Designing a minibinder for a Gimesia acyl carrier protein

The binder covered a mostly helical surface near the N terminus of an acyl carrier protein from Gimesia, where exposed hydrophobic side chains lay among acidic and basic ones. All structures were predicted, and each outcome was a computed judgement of the interface rather than a measurement.

Target sequence: MGIDLLDLVFRVEKRFEIKIPRDKVHELLNNGNTFDPPPNRWIDFRVSDFLELIEVLMAEQKPESKLNIFEGVKQDIMDCLLVEEEEVTLNAWMARDLGME

Starting binder, 89 residues: MRRRRERERDRDRDWLRELLKRLRKVFREARKKGGFTPEEMRERFREVFNRFRPSSERQRYIREKLLRMIEYLDDAEEFIDDLEEFLLA

The predicted pose of the binder on its target:
Amino acid sequence: MGIDLLDLVFRVEKRFEIKIPRDKVHELLNNGNTFDPPPNRWIDFRVSDFLELIEVLMAEQKPESKLNIFEGVKQDIMDCLLVEEEEVTLNAWMARDLGME
Amino acid sequence: MRRRRERERDRDRDWLRELLKRLRKVFREARKKGGFTPEEMRERFREVFNRFRPSSERQRYIREKLLRMIEYLDDAEEFIDDLEEFLLA
């Protein structure tokens, strides 16, 4: 898996002051698609899949937070992947639609 | 064309492995000295990145991202482990 996902994880951890367990990141990579194409074990996931993970973690780690989670995650995706706001929709695929490497 | 892409991937992986080896060396030296401050650790990692020359666009892109990411580095060992896990696994 590539540098962009790690960059995004770091940006989100910083913005929301949370810790994203790396095993949860790996779960996204394995559960976001019913295909496991050889030789690439890289499984794409949607913005909504990532957002759900962050929402769970925020409820656990920062229940008092007033930050808009989707708006913050959207900004981090835009900054990390250099995409426009209108491209970052809940149904967008991180790699195939947004160019995450 | 495909053989050229495979050789570039092999070079990029070798470059990353050597980069990680150097970062782990910095981390080990810090532990022997009783630890570095976060700024000392960032400066040493920055020196590694700046001296470790990229030879491909992929390597340059990765180095540029790493240079930004270390400015907010909290845990150097985790950072090194993440790099190995996300880039080499």

In the starting model, the binder's third helix lay across target Ile3, Asp4, Asp7 and Phe10. Its fourth helix covered the target's N-terminal residues and reached over to Arg22, Val25 and His26. This design served as the first lead.

1. Y61H+K65H+F86M was predicted to be severely damaging. Binder Tyr61 had hydrogen-bonded to target Asp4, Lys65 had formed salt bridges with target Asp4 and Asp7, and Phe86 had nestled among target Met1, Leu5, Leu6, Arg22 and Val25. The variant could not be placed reliably on the target. Losing both a positive charge and a well-packed ring may explain this, but no single change could be blamed.

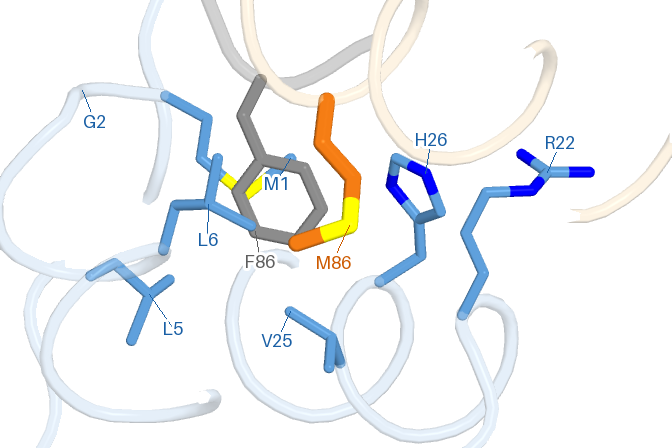
F86M beside target Met1, Leu5, Leu6 and Val25, with the old side chain gray, the new one orange and target residues blue. These views use one predicted model apiece and draw its polar contacts as dashes; the discussion ignores those that don't recur across predictions.

2. E78Q, in the fourth helix, was predicted to be tolerated, with no real gain or loss. Binder Glu78 had formed a salt bridge with target Lys19, whereas the neutral glutamine only grazed target Arg22. That charge pair apparently contributed little. The starting design remained the current lead.

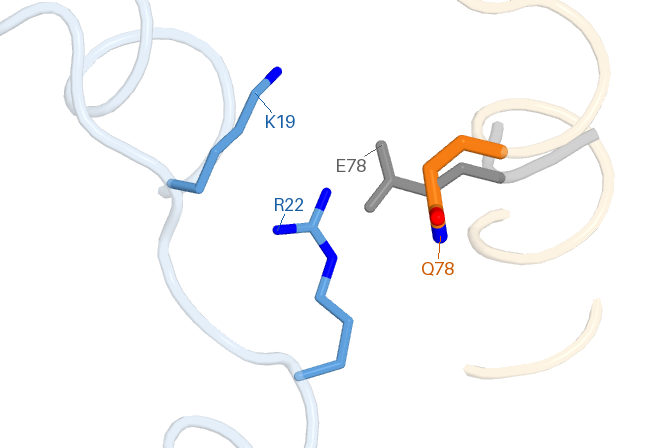
E78Q with target Lys19 and Arg22.

3. A30S+E57R+Y61K was predicted to be advantageous, and this design became the current lead. Binder Tyr61 had rested against target Ile3 and Asp4, while its replacement formed salt bridges with target Asp4 and Glu101. Binder Arg68 also gained one with target Asp7. Binder positions 30 and 57 made no lasting contact before or after, so a lysine between two carboxylates was the likeliest explanation, although it was not tested alone.

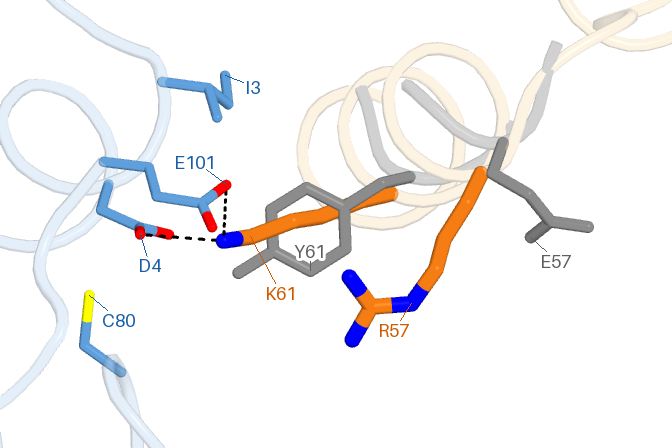
Y61K and E57R with target Ile3, Asp4, Cys80 and Glu101.

4. The combination K61R+M69K+F79N was predicted to be highly damaging. Binder Met69 had lain against target Leu6, Asp7 and Phe10, and binder Phe79 against that same phenylalanine. No dependable complex emerged afterwards. Charged and polar replacements probably suited this hydrophobic patch poorly, though the arginine at binder position 61 may have contributed.

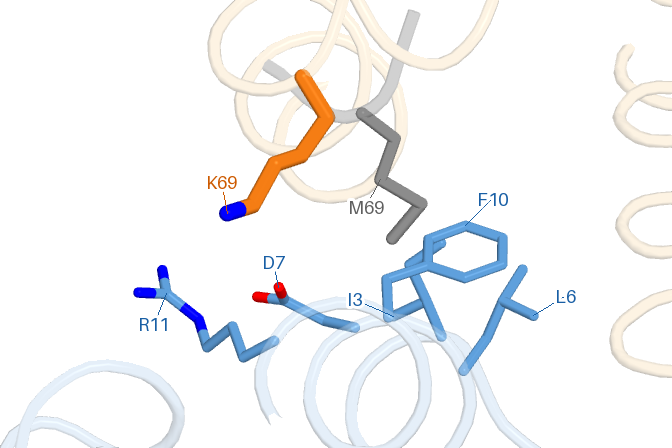
M69K near target Leu6, Asp7 and Phe10.

5. M69H alone was predicted to be advantageous and was carried forward. The histidine, on the third helix, kept methionine's contact with target Phe10, gave up target Leu6 and made a hydrogen bond to target Asp7. A ring bearing polar nitrogens plausibly suited this boundary between aromatic and acidic surface. Elsewhere, binder Lys61 gained packing against target Ile3, and binder Asp82 lost its packing against target Arg22.

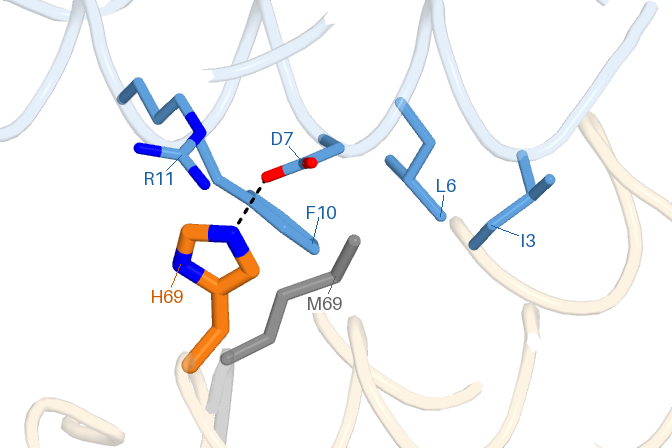
M69H near target Leu6, Asp7 and Phe10.

6. K65Y was predicted to be very damaging. From the third helix, binder Lys65 had paired with target Asp4 and Asp7 and donated a hydrogen bond to the backbone of target Cys80. Tyrosine lay against target Ile3, Leu6 and Asp7 but made none of those polar links, and binder Leu66 and Phe86 lost some packing too. This isolated change suggested that aromatic bulk could not substitute for lysine's charged tip.

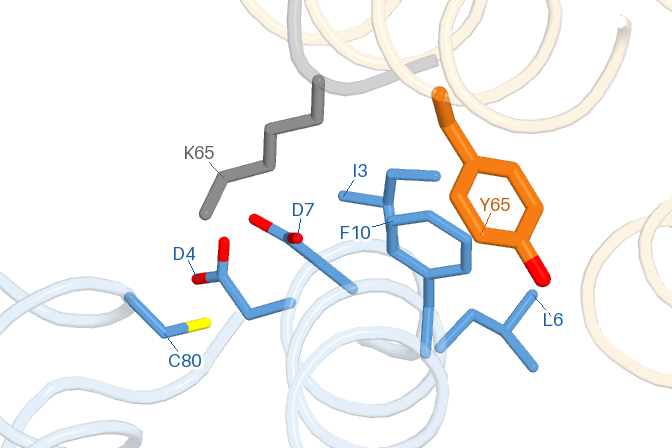
K65Y among target Ile3, Asp4, Asp7 and Cys80.

7. For L19I+N50L+R68Y, the predicted effect was advantageous, and all three changes entered the current lead. Binder Arg68 had sat close to the like-charged target Arg11, whereas tyrosine leaned on target Phe10. Binder Tyr72 also reached that ring as Phe79 left it, and His69 gained packing against target Leu6 and Asp7. Binder positions 19 and 50 had no stable target contact, so relieved repulsion and added aromatic packing were the probable causes.

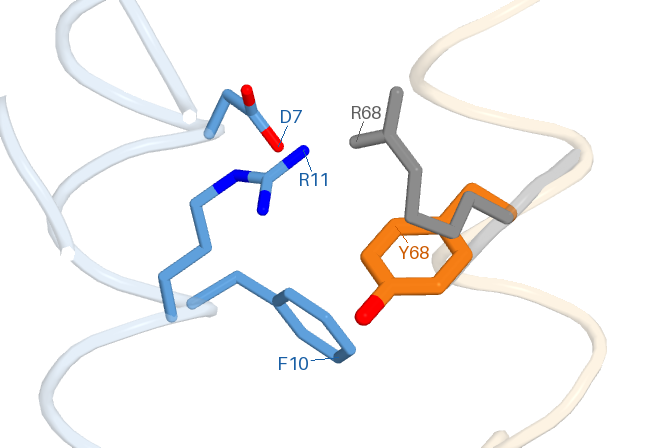
R68Y with target Asp7, Phe10 and Arg11.

8. L23F was predicted to be tolerated, leaving the design essentially level. Neither side chain at this first-helix position held a contact with the target. Binder Tyr68 picked up packing against target Arg11 without evident benefit, and the change was not kept.

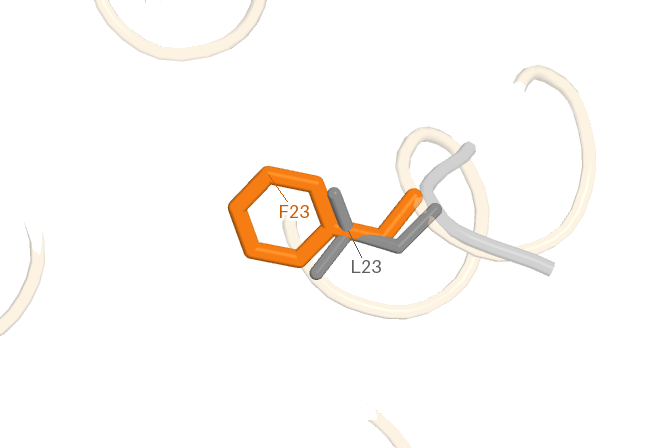
L23F, with no target residue near enough to be drawn.

9. E78A+D82Y+F86L, all in the fourth helix, was predicted to be damaging. Binder Tyr82 spread across target Leu6, Val9, Phe10, Arg22 and Val25 and hydrogen-bonded to the backbone of target Ile20. However, binder positions 78 and 82 lost their salt bridges, Leu86 retained only target Leu6, and binder Tyr68 and Tyr72 came away from target Phe10. One residue's broad new footprint apparently did not offset the losses around it.

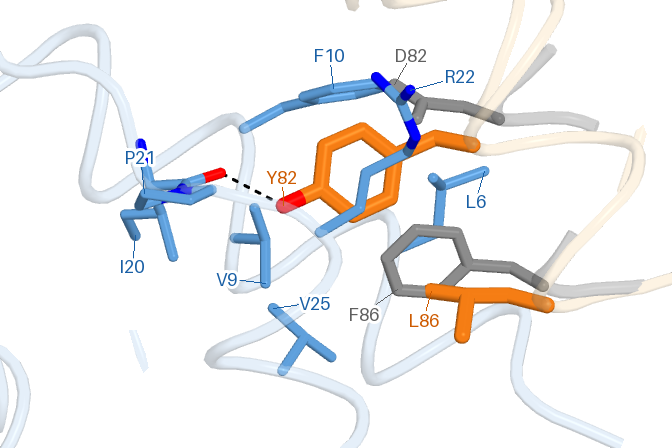
F86L and D82Y with target Leu6, Val9, Phe10, Ile20, Arg22 and Val25.

10. K65M+Y68A+F86W was predicted to be strongly damaging. Binder Met65 preserved packing but none of lysine's polar bonds, Ala68 no longer reached target Phe10, and the binder shifted on the target. Its Trp86 retained most of the phenylalanine's neighbours but lost a backbone hydrogen bond to target Gly2. Given trial 6, removing the lysine was a likely contributor, which left tryptophan's own effect uncertain.

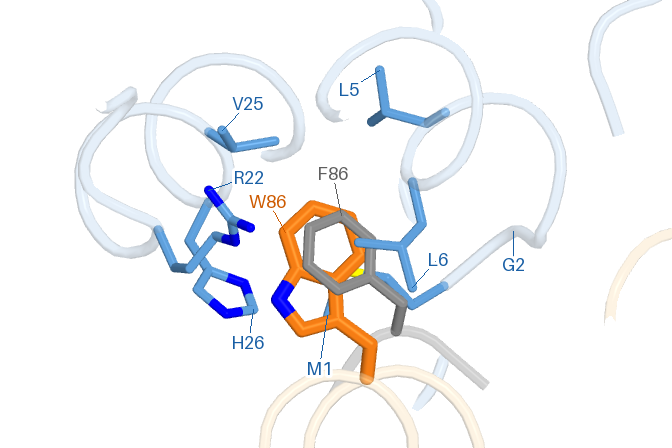
F86W among target Met1, Gly2, Leu5, Leu6 and Val25.

11. With Y68V+F86P+L87E, the predicted result was severely damaging. Binder Val68 and Pro86 made no persistent target contact, and the binder settled in a different position. Its Leu87 had rested on target Gly2 and Ile3, whereas glutamate merely brushed target Met1 and Gly2. Proline may have disturbed the end of the helix, and a carboxylate was probably a poor replacement for nonpolar packing.

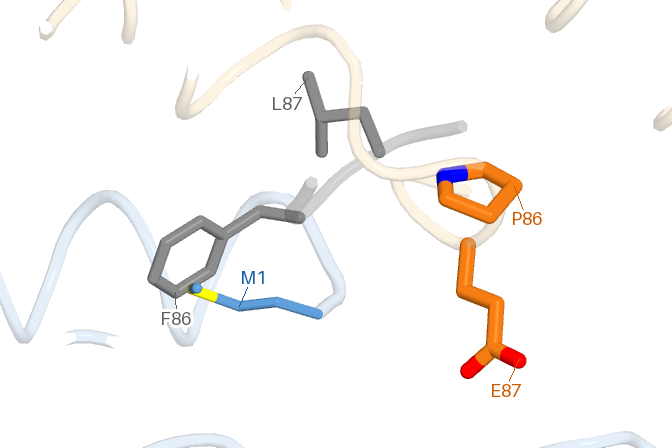
F86P and L87E near target Met1, with the old binder superimposed on the new pose.

12. K65E+F86L+L87H was predicted to be highly damaging. No trustworthy bound arrangement was found, so only the old contacts offered clues. Glutamate put a negative charge where binder Lys65 had faced target Asp4 and Asp7, presumably inviting repulsion. The other changes altered the hydrophobic pair that had covered the target's N terminus.

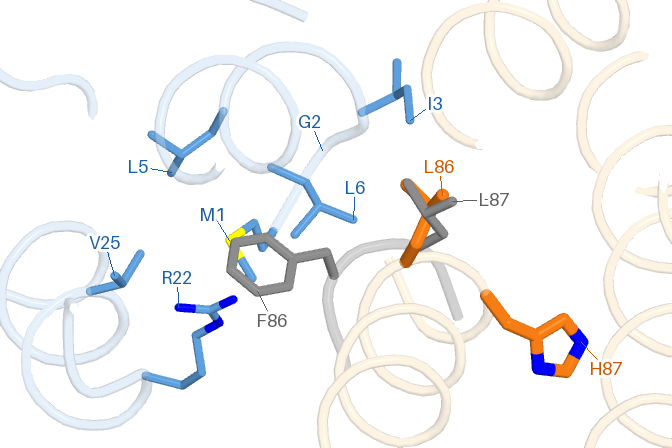
F86L and L87H with target Met1, Gly2, Ile3, Leu5 and Leu6.

13. The changes H69F+F86Y+L87R were predicted to be very damaging. The binder's placement was again too uncertain to read new contacts. Phenylalanine could not supply histidine's hydrogen bond to target Asp7, while tyrosine and arginine brought a hydroxyl and a charge to positions that had packed on largely nonpolar target surface. Any of these could have mattered.

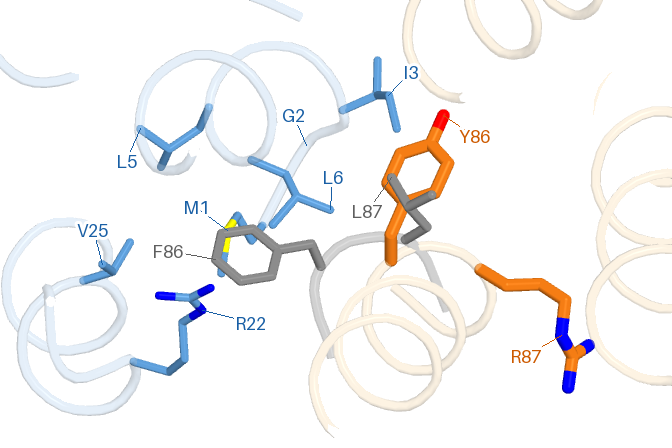
F86Y and L87R with target Gly2, Ile3, Leu5, Leu6 and Val25.

14. R57E+Y68R+H69M, which restored three starting residues, was predicted to be strongly damaging. Binder Arg68 formed a salt bridge with target Asp7 but gave up target Phe10 and again sat near target Arg11. Binder Met69 kept histidine's packing partners without its hydrogen bond, and position 57 still lacked a stable contact. The result agreed with trials 5 and 7, without apportioning the loss.

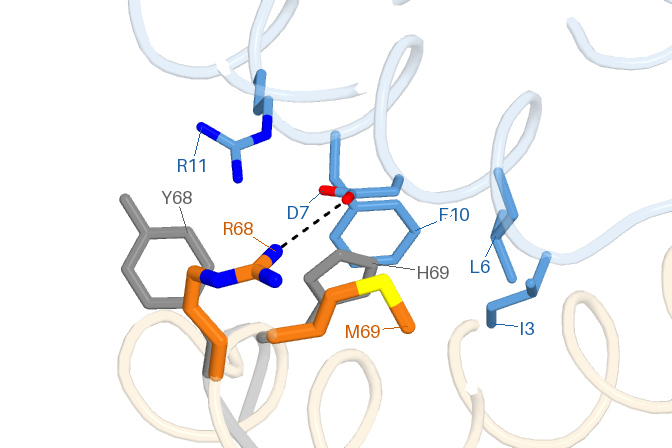
H69M and Y68R with target Leu6, Asp7, Phe10 and Arg11.

15. K65V+E78Q+F86L was predicted to be damaging. Binder Val65 still touched target Ile3 and Asp7 but could form no salt bridges. The binder shifted, and its Leu86 lay on target Gly2 and Ile3 instead of in phenylalanine's hydrophobic niche. Since E78Q alone had been tolerated in an earlier design, the other two changes were the likelier causes.

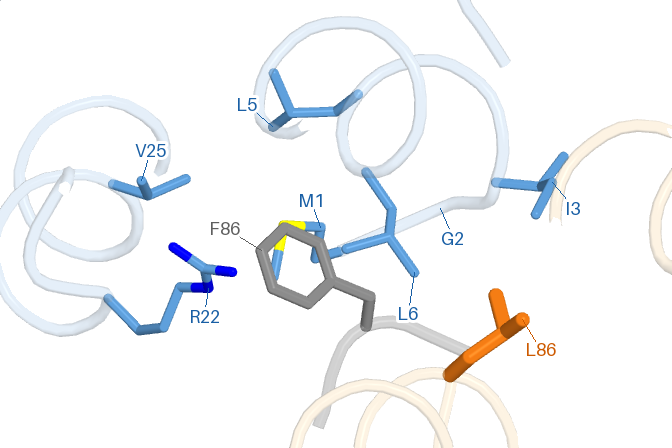
F86L with target Gly2, Ile3, Leu5, Leu6 and Val25.

16. K61Q+I62M+K65R was predicted to be severely damaging. Binder Arg65 reproduced lysine's contacts and Met62 still met target Ile3, but Gln61 lost both its packing and its salt bridges to target Asp4 and Glu101. Binder Tyr68 and His69 also lost packing. The missing charge at position 61 was a plausible cause, although the other replacements may have unsettled the helix's fit.

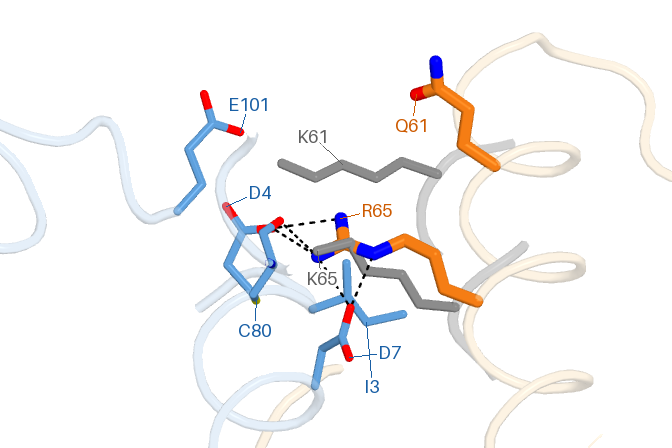
K65R and K61Q with target Asp4, Asp7, Cys80 and Glu101.

The best design overall came from trial 7 and carried L19I+A30S+N50L+E57R+Y61K+R68Y+M69H. Its interface was modelled with confidence, and its predicted binding was far better than that of the starting design.

Final binder: MRRRRERERDRDRDWLREILKRLRKVFRESRKKGGFTPEEMRERFREVFLRFRPSSRRQRKIREKLLYHIEYLDDAEEFIDDLEEFLLA

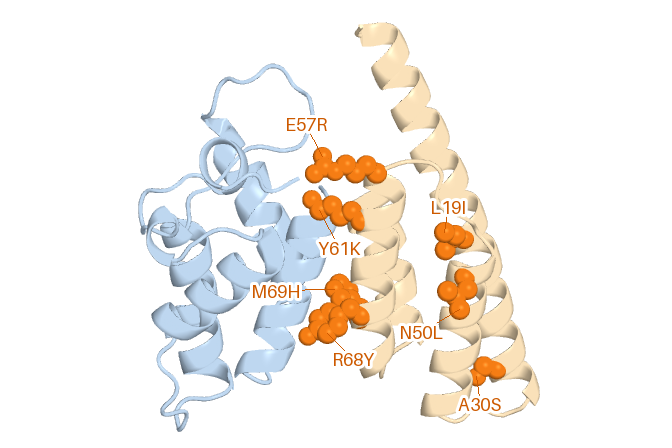
The whole final complex, with the target pale blue, the binder pale orange and side chains that differ from the start as orange spheres.

The predictions favored lysines at binder positions 61 and 65, facing the target's acidic cluster of Asp4, Asp7 and Glu101. Around target Phe10, they favored rings: binder Tyr68 and Tyr72 for packing, and His69, which could also hydrogen-bond to target Asp7. Hydrophobic binder residues completed the interface, with Ile62, Leu66 and Leu87 on target Ile3, and Phe86 among target Met1, Leu5, Leu6 and Val25. Binder Asp82 and Glu85 added polar links to target Arg22 and His26, while the salt bridge from binder Glu78 appeared dispensable.

The predictions argued against neutral or acidic replacements for the two lysines, a positive charge beside target Arg11, and smaller or more polar residues at binder positions 86 and 87. Every variant that replaced binder Phe86 fared worse, but each carried other changes too, so the case for keeping it was less direct than that for Lys65.